Nanobody mutations at the surface of FlgN

A tyrosine opens a short loop between helices of FlgN, a flagella synthesis protein from Lactobacillaceae. This loop and the neighboring helices form the site for a nanobody. None of these binders was made or assayed, so every structure and binding effect is a computed prediction.

Target sequence: MNEKTFQVKLRQFIRLLKQEQKFLIADDGAALTELVPKKADFVPLFDQYAGDIGQTTRELIQEIQELQETNLLLTQQALAYQQKIMETIQKSLAKQEVPYGKAAKQVQSAEHAEIPAAIVDQSF

Starting nanobody: EVQLVESGGGLVQPGGSLRLSCTTSTSISSIILMGWYRQAPGKQRELVASISRSGSTKYADSMKGRFTISRDNARNTVFLEMNNLTTEDTAVYYCNALLLNPRLKLYEYWGQGTQVTVSS

Co-folded model of the target and the binder:
Amino acid sequence: MNEKTFQVKLRQFIRLLKQEQKFLIADDGAALTELVPKKADFVPLFDQYAGDIGQTTRELIQEIQELQETNLLLTQQALAYQQKIMETIQKSLAKQEVPYGKAAKQVQSAEHAEIPAAIVDQSF
Amino acid sequence: EVQLVESGGGLVQPGGSLRLSCTTSTSISSIILMGWYRQAPGKQRELVASISRSGSTKYADSMKGRFTISRDNARNTVFLEMNNLTTEDTAVYYCNALLLNPRLKLYEYWGQGTQVTVSS
Repeated sequence: MNEKTFQVKLRQFIRLLKQEQKFLIADDGAALTELVPKKADFVPLFDQYAGDIGQTTRELIQEIQELQETNLLLTQQALAYQQKIMETIQKSLAKQEVPYGKAAKQVQSAEHAEIPAAIVDQSF
Repeated sequence: EVQLVESGGGLVQPGGSLRLSCTTSTSISSIILMGWYRQAPGKQRELVASISRSGSTKYADSMKGRFTISRDNARNTVFLEMNNLTTEDTAVYYCNALLLNPRLKLYEYWGQGTQVTVSS
């Protein structure tokens, strides 16, 4: 694989990370789960490259690092939000104030929209 | 933080040989690409040789089979064997590594460089 082909692969990975960011913002856990194997498929491709790291390639790697840092922050915020919801429900159950219906659906939706463990592992 | 430590540079006569070593502070298995670059005075830094985690190698055309890159995973070390050296090989040689950690984060690291001088 030459450097230009490697840059194409890096740009494809950037697109996946941008999609990941979009799905994290949208709280779309199903879409995040589908991204996991697509991201993992890039590992053997990156292992095939032996060659120069020119300025353009270095800039692409820096963009990947920035996206990964942003997506890590979004993942941590989503996990913290889920934990806050669970604590609120525990306090409401202890006071027997849990509203049936809407509150249960909101908690269910947040739990189902939570970040899959495999995505969390990739972000950290 | 990953550190790269070069060794094996020095003064050698034309036609001589040197072996450069680059030892990493982390497991070399996390390093997807390891390479040697050189920079002569007044010239741009240029690739000499690189080796991927899968064992694929790349050499600059000017090396013409005189240089061999290899990796020793047990020692966390990459070697550059340089044979039939000429005065045109005089430069500072830098080790470079591209890491992909298990979380798919990419990092690039450089060594501080080791001087190779080919002179009679």

Numbering runs sequentially along each chain rather than following an antibody scheme. Mutations are always in the binder, and each variant is built on and compared with the incumbent, the best design so far.

Is this binder improved by aspartate in place of Ser54 and leucine in place of Glu108? It appears so, and this variant becomes the incumbent. In CDR3, Leu108 trades a salt bridge with FlgN's Arg58 for packing on its Ile53, Arg58 and Ile61 and a backbone hydrogen bond to its Gln65. In CDR2, Asp54 loses serine's hydrogen bond to the target's Asp47 backbone. Covering hydrophobic surface plausibly drives the gain, though neither mutation is isolated.

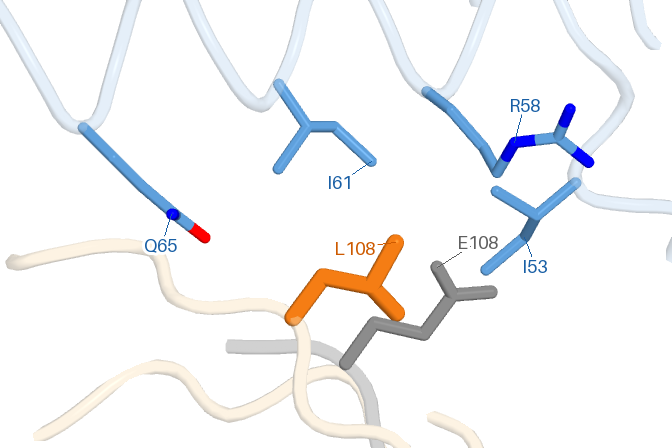
Leucine in place of Glu108 near FlgN's Ile53, Arg58, Ile61 and Gln65, with the old side chain gray, the new one orange and target residues blue. Dashes in these pictures mark polar contacts in a single prediction; the text follows the consensus of the predictions, so the two can differ.

What happens to binding with valine in place of Leu98 and phenylalanine in place of Tyr107? It likely goes down. These CDR3 residues rest on FlgN's Ile53 and Gln65, respectively, and the variant cannot be placed with confidence. Either the shorter reach or the missing hydroxyl could be responsible.

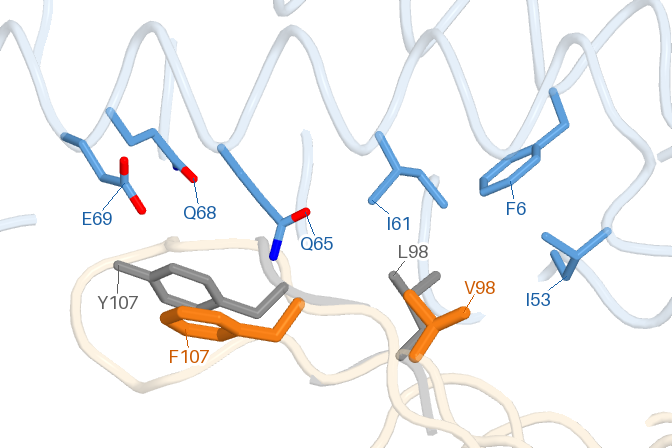
Valine in place of Leu98 and phenylalanine in place of Tyr107, with FlgN's Ile53, Ile61, Gln65 and Glu69.

Would lysine in place of Arg53, histidine in place of Leu100 and aspartate in place of Leu104 mature affinity? No, predicted affinity stays about flat, and the incumbent stands. Position 53 loses its salt bridge to FlgN's Asp47, but His100 hydrogen-bonds to that aspartate while packing on the target's Val43 and Phe46. Asp104 exchanges hydrophobic packing for a salt bridge with FlgN's Lys39. Gains and losses may cancel.

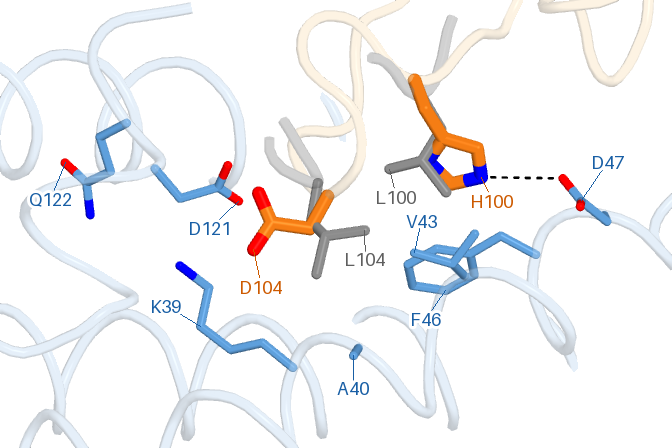
Aspartate in place of Leu104 and histidine in place of Leu100, with FlgN's Lys39, Val43, Phe46 and Asp47.

Do phenylalanine in place of Leu98, glycine in place of Arg103 and phenylalanine in place of Lys105 weaken or strengthen the association? They are predicted to weaken it greatly, leaving no reliable pose. The incumbent's Arg103 hydrogen-bonds to the backbone of FlgN's Asp121 and Phe124, which glycine has no side chain to reach. Bulky rings also replace contacts with the target's Ile53 and Gln68, so blame cannot be assigned.

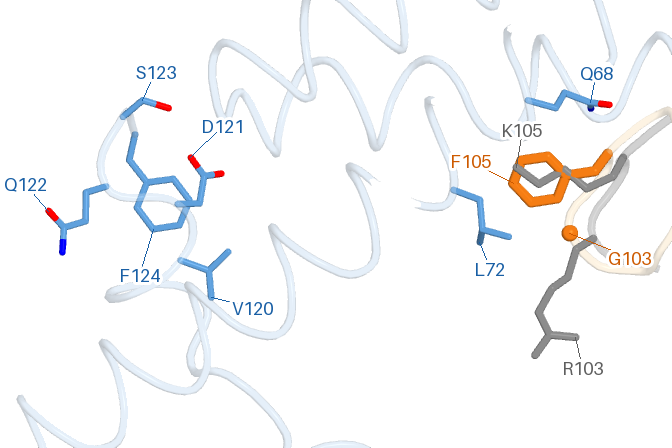
Phenylalanine in place of Lys105 and glycine in place of Arg103, with FlgN's Gln68, Asp121 and Phe124.

Could valine in place of Leu106 weaken the interaction? Yes, it likely does, and the binding mode becomes uncertain. This CDR3 leucine packs on FlgN's Ile64 and makes a backbone hydrogen bond to its Gln68. Valine is shorter and branches beside the backbone, so it may fit poorly.

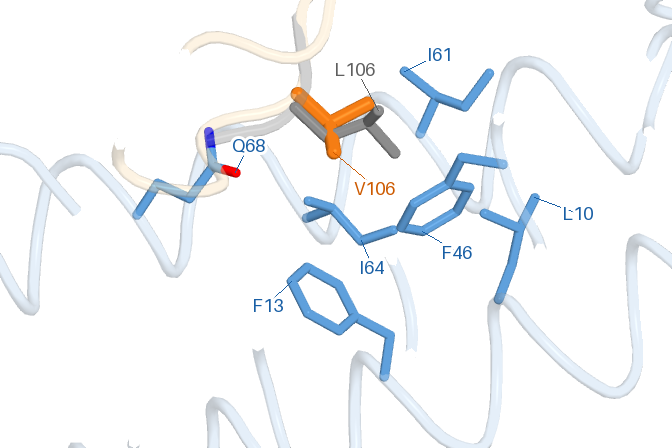
Valine in place of Leu106, with FlgN's Phe13, Phe46, Ile64 and Gln68.

What is the expected affinity change for glycine in place of Lys105? A large decrease, with no dependable model of the complex. Lysine lies against FlgN's Gln68. Glycine removes that contact and may also loosen CDR3.

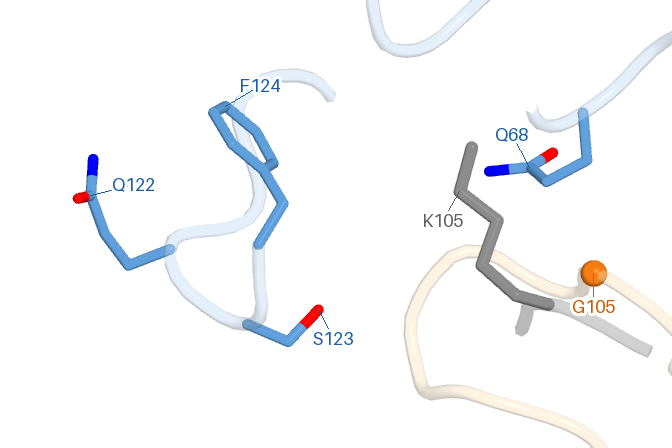
Glycine in place of Lys105, with FlgN's Gln68 and Phe124.

Is this binder improved by tyrosine in place of Leu33 and phenylalanine in place of Ser50? It appears not; predicted binding worsens sharply and no clear pose emerges. Leu33 in CDR1 packs on FlgN's Tyr49, Ala50 and Ile53, while Ser50 in CDR2 hydrogen-bonds to that alanine's backbone. The rings may crowd the loop, and phenylalanine lacks serine's hydroxyl.

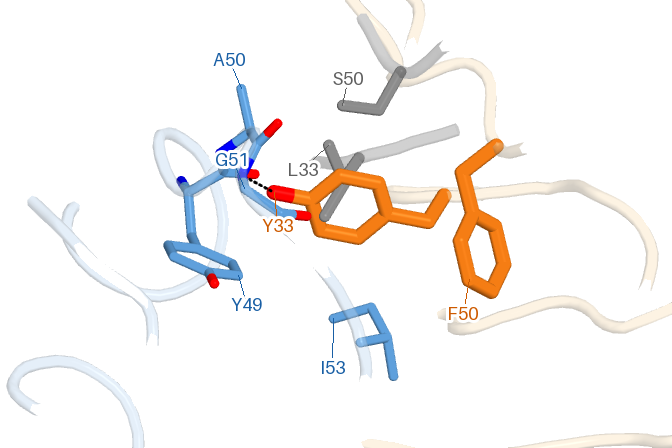
Tyrosine in place of Leu33 and phenylalanine in place of Ser50, with FlgN's Tyr49, Ala50, Gly51 and Ile53.

What happens to binding with tyrosine in place of Arg53 and arginine in place of Lys58? It likely falls steeply, and the placement is unresolved. Tyrosine cannot keep the salt bridge to FlgN's Asp47, while the binder's Lys58 only grazes the target's Ala50 and Gly51. Since that bridge was lost earlier without a net cost, it may not be the whole explanation.

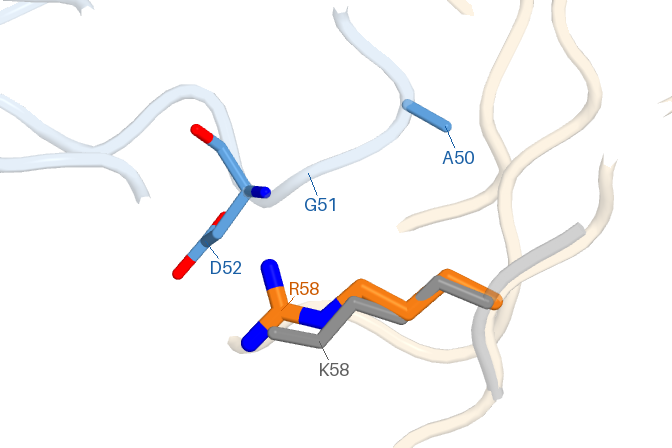
Arginine in place of Lys58, with FlgN's Ala50, Gly51 and Asp52.

Would isoleucine in place of Asn96 be an affinity-maturing change? No, it is predicted to erode affinity, and the pose is in doubt. Asparagine, at the base of CDR3, only brushes FlgN's Ile53, so the contacts do not explain the loss.

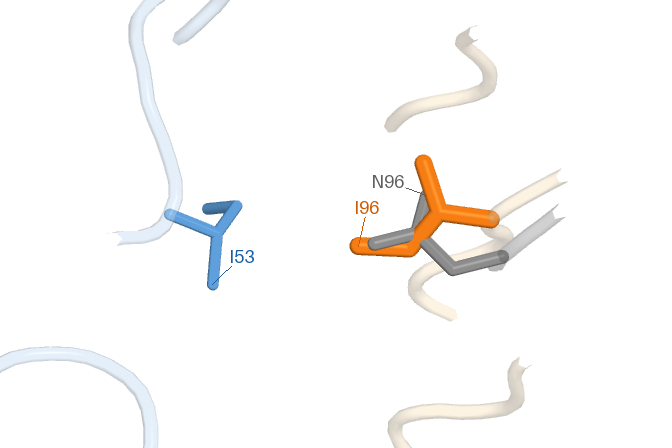
Isoleucine in place of Asn96, with FlgN's Ile53.

Does isoleucine in place of Leu98 weaken or strengthen the association? It is expected to weaken it severely, with no convincing pose. Leucine packs on FlgN's Ile53, and its isomer differs only in branching. With the valine and phenylalanine variants also faring worse, shape seems to matter here beyond hydrophobicity.

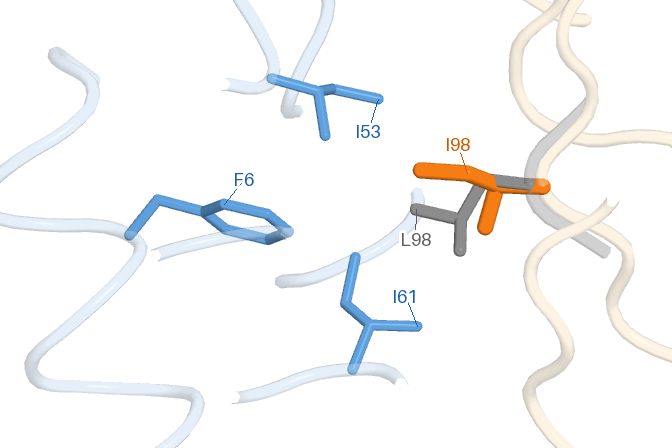
Isoleucine in place of Leu98, with FlgN's Phe6, Ile53 and Ile61.

Could glycine in place of Arg103, asparagine in place of Lys105 and aspartate in place of Leu108 weaken the interaction? Yes, they likely do, and the variant finds no trustworthy position. The original residues touch FlgN's Phe124, Gln68 and Ile61, respectively. Putting a charge beside that isoleucine is one plausible cost among several.

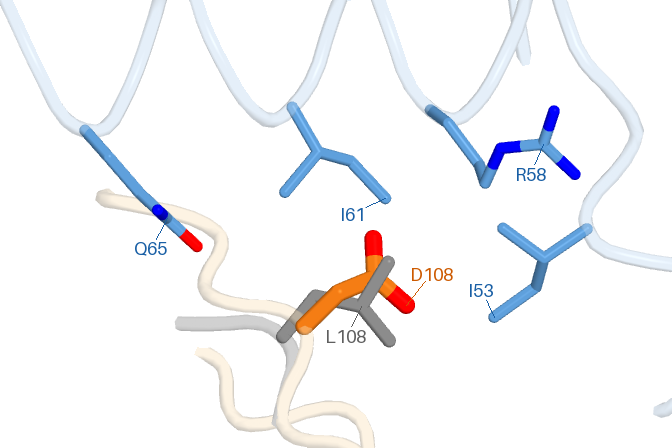
Aspartate in place of Leu108, with the variant laid onto the earlier design's pose beside FlgN's Ile53, Arg58, Ile61 and Gln65.

What is the expected affinity change for alanine in place of Leu33? A large decrease, with the docking left uncertain. A methyl group probably cannot fill the space leucine occupies against FlgN's Tyr49, Ala50 and Ile53.

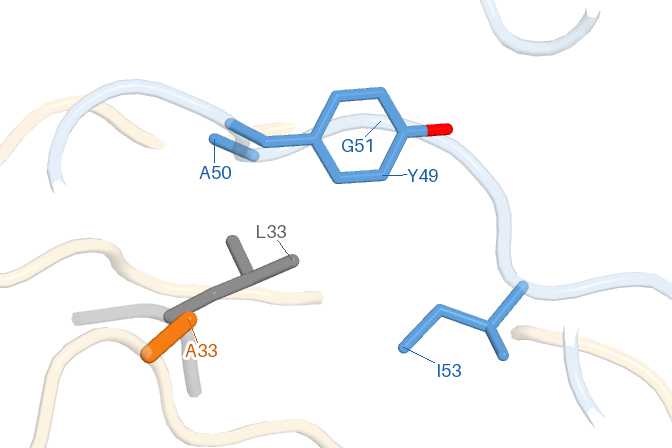
Alanine in place of Leu33, with FlgN's Tyr49, Ala50 and Ile53.

Is this binder improved by valine in place of Ile32? It appears so, and the variant takes over as incumbent. Both CDR1 side chains pack on FlgN's Phe46, but now the binder's Leu100 reaches that ring too, and its Arg103 meets the target's Ser123. The smaller residue may let CDR3 settle closer.

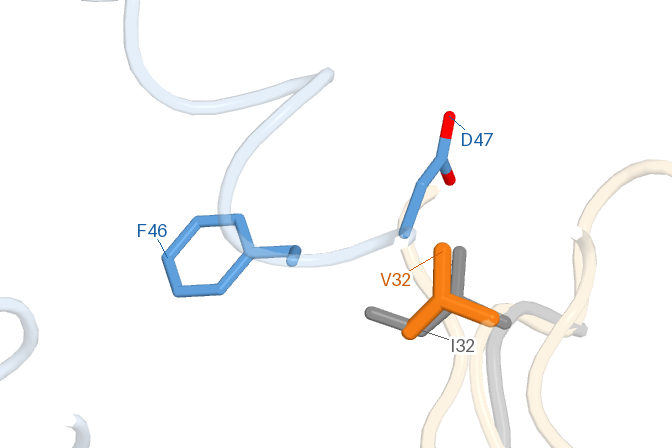
Valine in place of Ile32, with FlgN's Phe46 and Asp47.

What happens to binding with tryptophan in place of both Leu100 and Leu104? It likely drops a long way. Trp100 adds FlgN's Phe13 and Phe42 to its contacts, and Trp104 adds the target's Val43. However, the binder's Val32 leaves FlgN's Phe46 and its Leu98 leaves FlgN's Ile61. The extra bulk seems to displace useful packing.

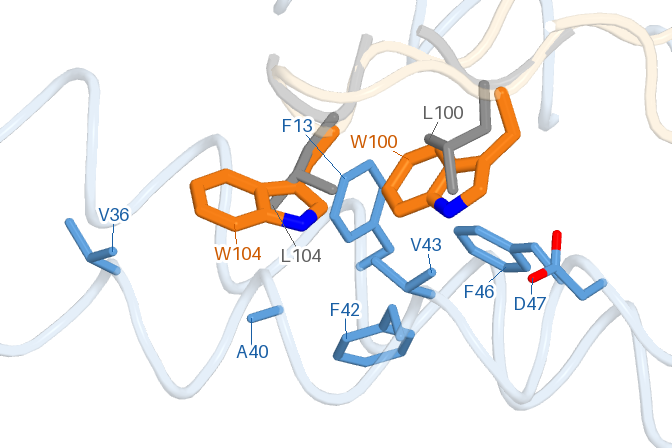
Tryptophan in place of Leu100 and Leu104, with FlgN's Phe13, Ala40, Phe42, Val43 and Phe46.

Would alanine in place of Pro102 and tryptophan in place of Leu104 mature affinity? No, computed affinity hardly moves, and the incumbent stays. Position 102 makes no steady contact either way. Trp104 spreads beyond FlgN's Lys39 and Ala40 to its Val36, Val43 and Gln122, while the binder's Val32 again loses its contact. This tolerance suggests that Trp100 was the main trouble in the previous variant.

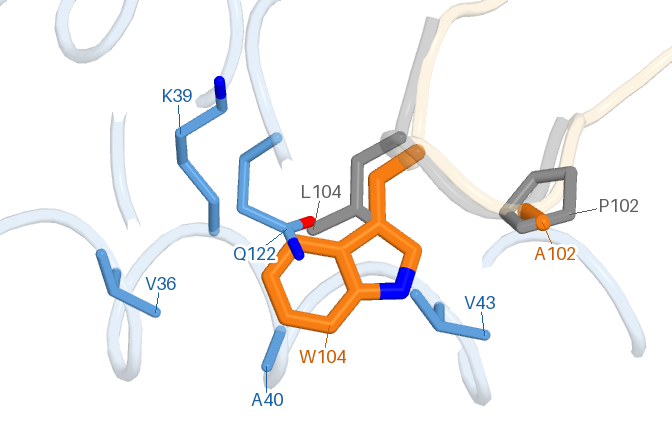
Tryptophan in place of Leu104 and alanine in place of Pro102, with FlgN's Val36, Lys39, Ala40, Val43 and Gln122.

Do methionine in place of Leu33, alanine in place of Met34 and alanine in place of Pro102 weaken or strengthen the association? They are predicted to strengthen it, giving a new incumbent. Met33 keeps the packing on FlgN's Tyr49, Ala50 and Ile53, and neither alanine steadily touches the target. The binder's Ser50 shifts its hydrogen bond to the backbone of FlgN's Gly51, which framework Leu47 now touches. Flexible methionine may suit this loop, but the alanines could act indirectly.

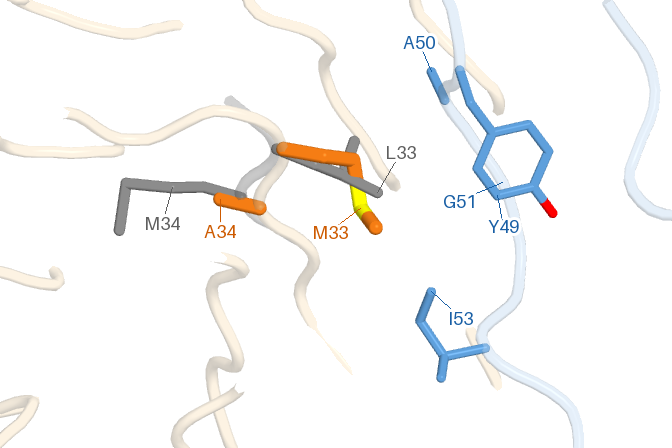
Methionine in place of Leu33 and alanine in place of Met34, with FlgN's Tyr49, Ala50, Gly51 and Ile53.

Could threonine in place of Val32, asparagine in place of Asp54 and phenylalanine in place of Leu106 weaken the interaction? Yes, the predicted loss is large. Thr32 still meets FlgN's Phe46, but brings a hydroxyl to a nonpolar contact. Asn54 loses the packing that aspartate by now makes on the target's Asp47 and Gln48. Phe106 extends beyond FlgN's Phe13 and Phe46 to its Leu10 and Ile64, yet wider contact does not rescue the combination.

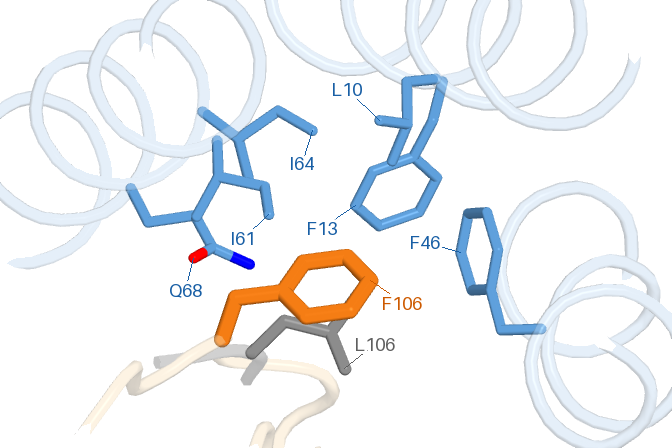
Phenylalanine in place of Leu106, with FlgN's Leu10, Phe13, Phe46, Ile64 and Gln68.

What is the expected affinity change for asparagine in place of Arg53 and glutamate in place of Leu108? A large decrease. Asn53 reduces the salt bridge with FlgN's Asp47 to a hydrogen bond. Glu108 regains its salt bridge with the target's Arg58 but loses the contacts with its Ile61 and Gln65. This fits a preference for leucine, although the two effects cannot be separated.

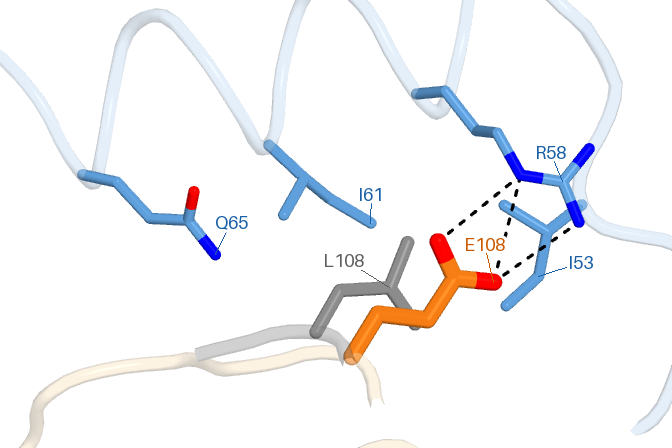
Glutamate in place of Leu108, with FlgN's Ile53, Arg58, Ile61 and Gln65.

The best design overall carries Val32, Met33, Ala34, Asp54, Ala102 and Leu108. It is predicted to bind far better than the starting nanobody, with moderate confidence in the interface.

Final nanobody: EVQLVESGGGLVQPGGSLRLSCTTSTSISSIVMAGWYRQAPGKQRELVASISRDGSTKYADSMKGRFTISRDNARNTVFLEMNNLTTEDTAVYYCNALLLNARLKLYLYWGQGTQVTVSS

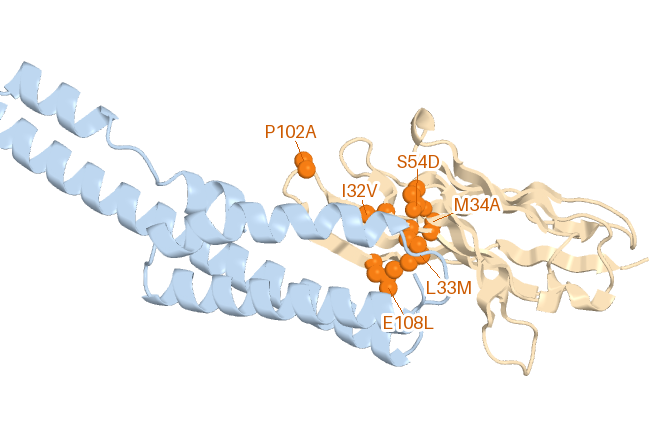
The final complex, with the target pale blue, the binder pale orange and side chains that differ from the start as orange spheres.

Against FlgN, the predictions favor medium-sized hydrophobic side chains: valine at binder position 32 against the target's Phe46, methionine or leucine at 33 against its Tyr49 loop, leucines at 98 and 108 by its Ile61, and leucine at 106 against its Phe13 and Phe46. The favored designs also keep polar anchors, with the binder's Tyr37 and Ser50 bonding to the loop, Arg53 paired with FlgN's Asp47, and Lys105 and Tyr107 against the helix bearing the target's Gln68 and Glu69. Position 104 appears permissive.

The predictions argue against alanine at 33, glycine at 105, and branching next to the backbone at 96, 98 or 106. Less firmly, because these came with other mutations, they disfavor large rings at 33, 50 and 100, uncharged residues at 53 and acids at 108.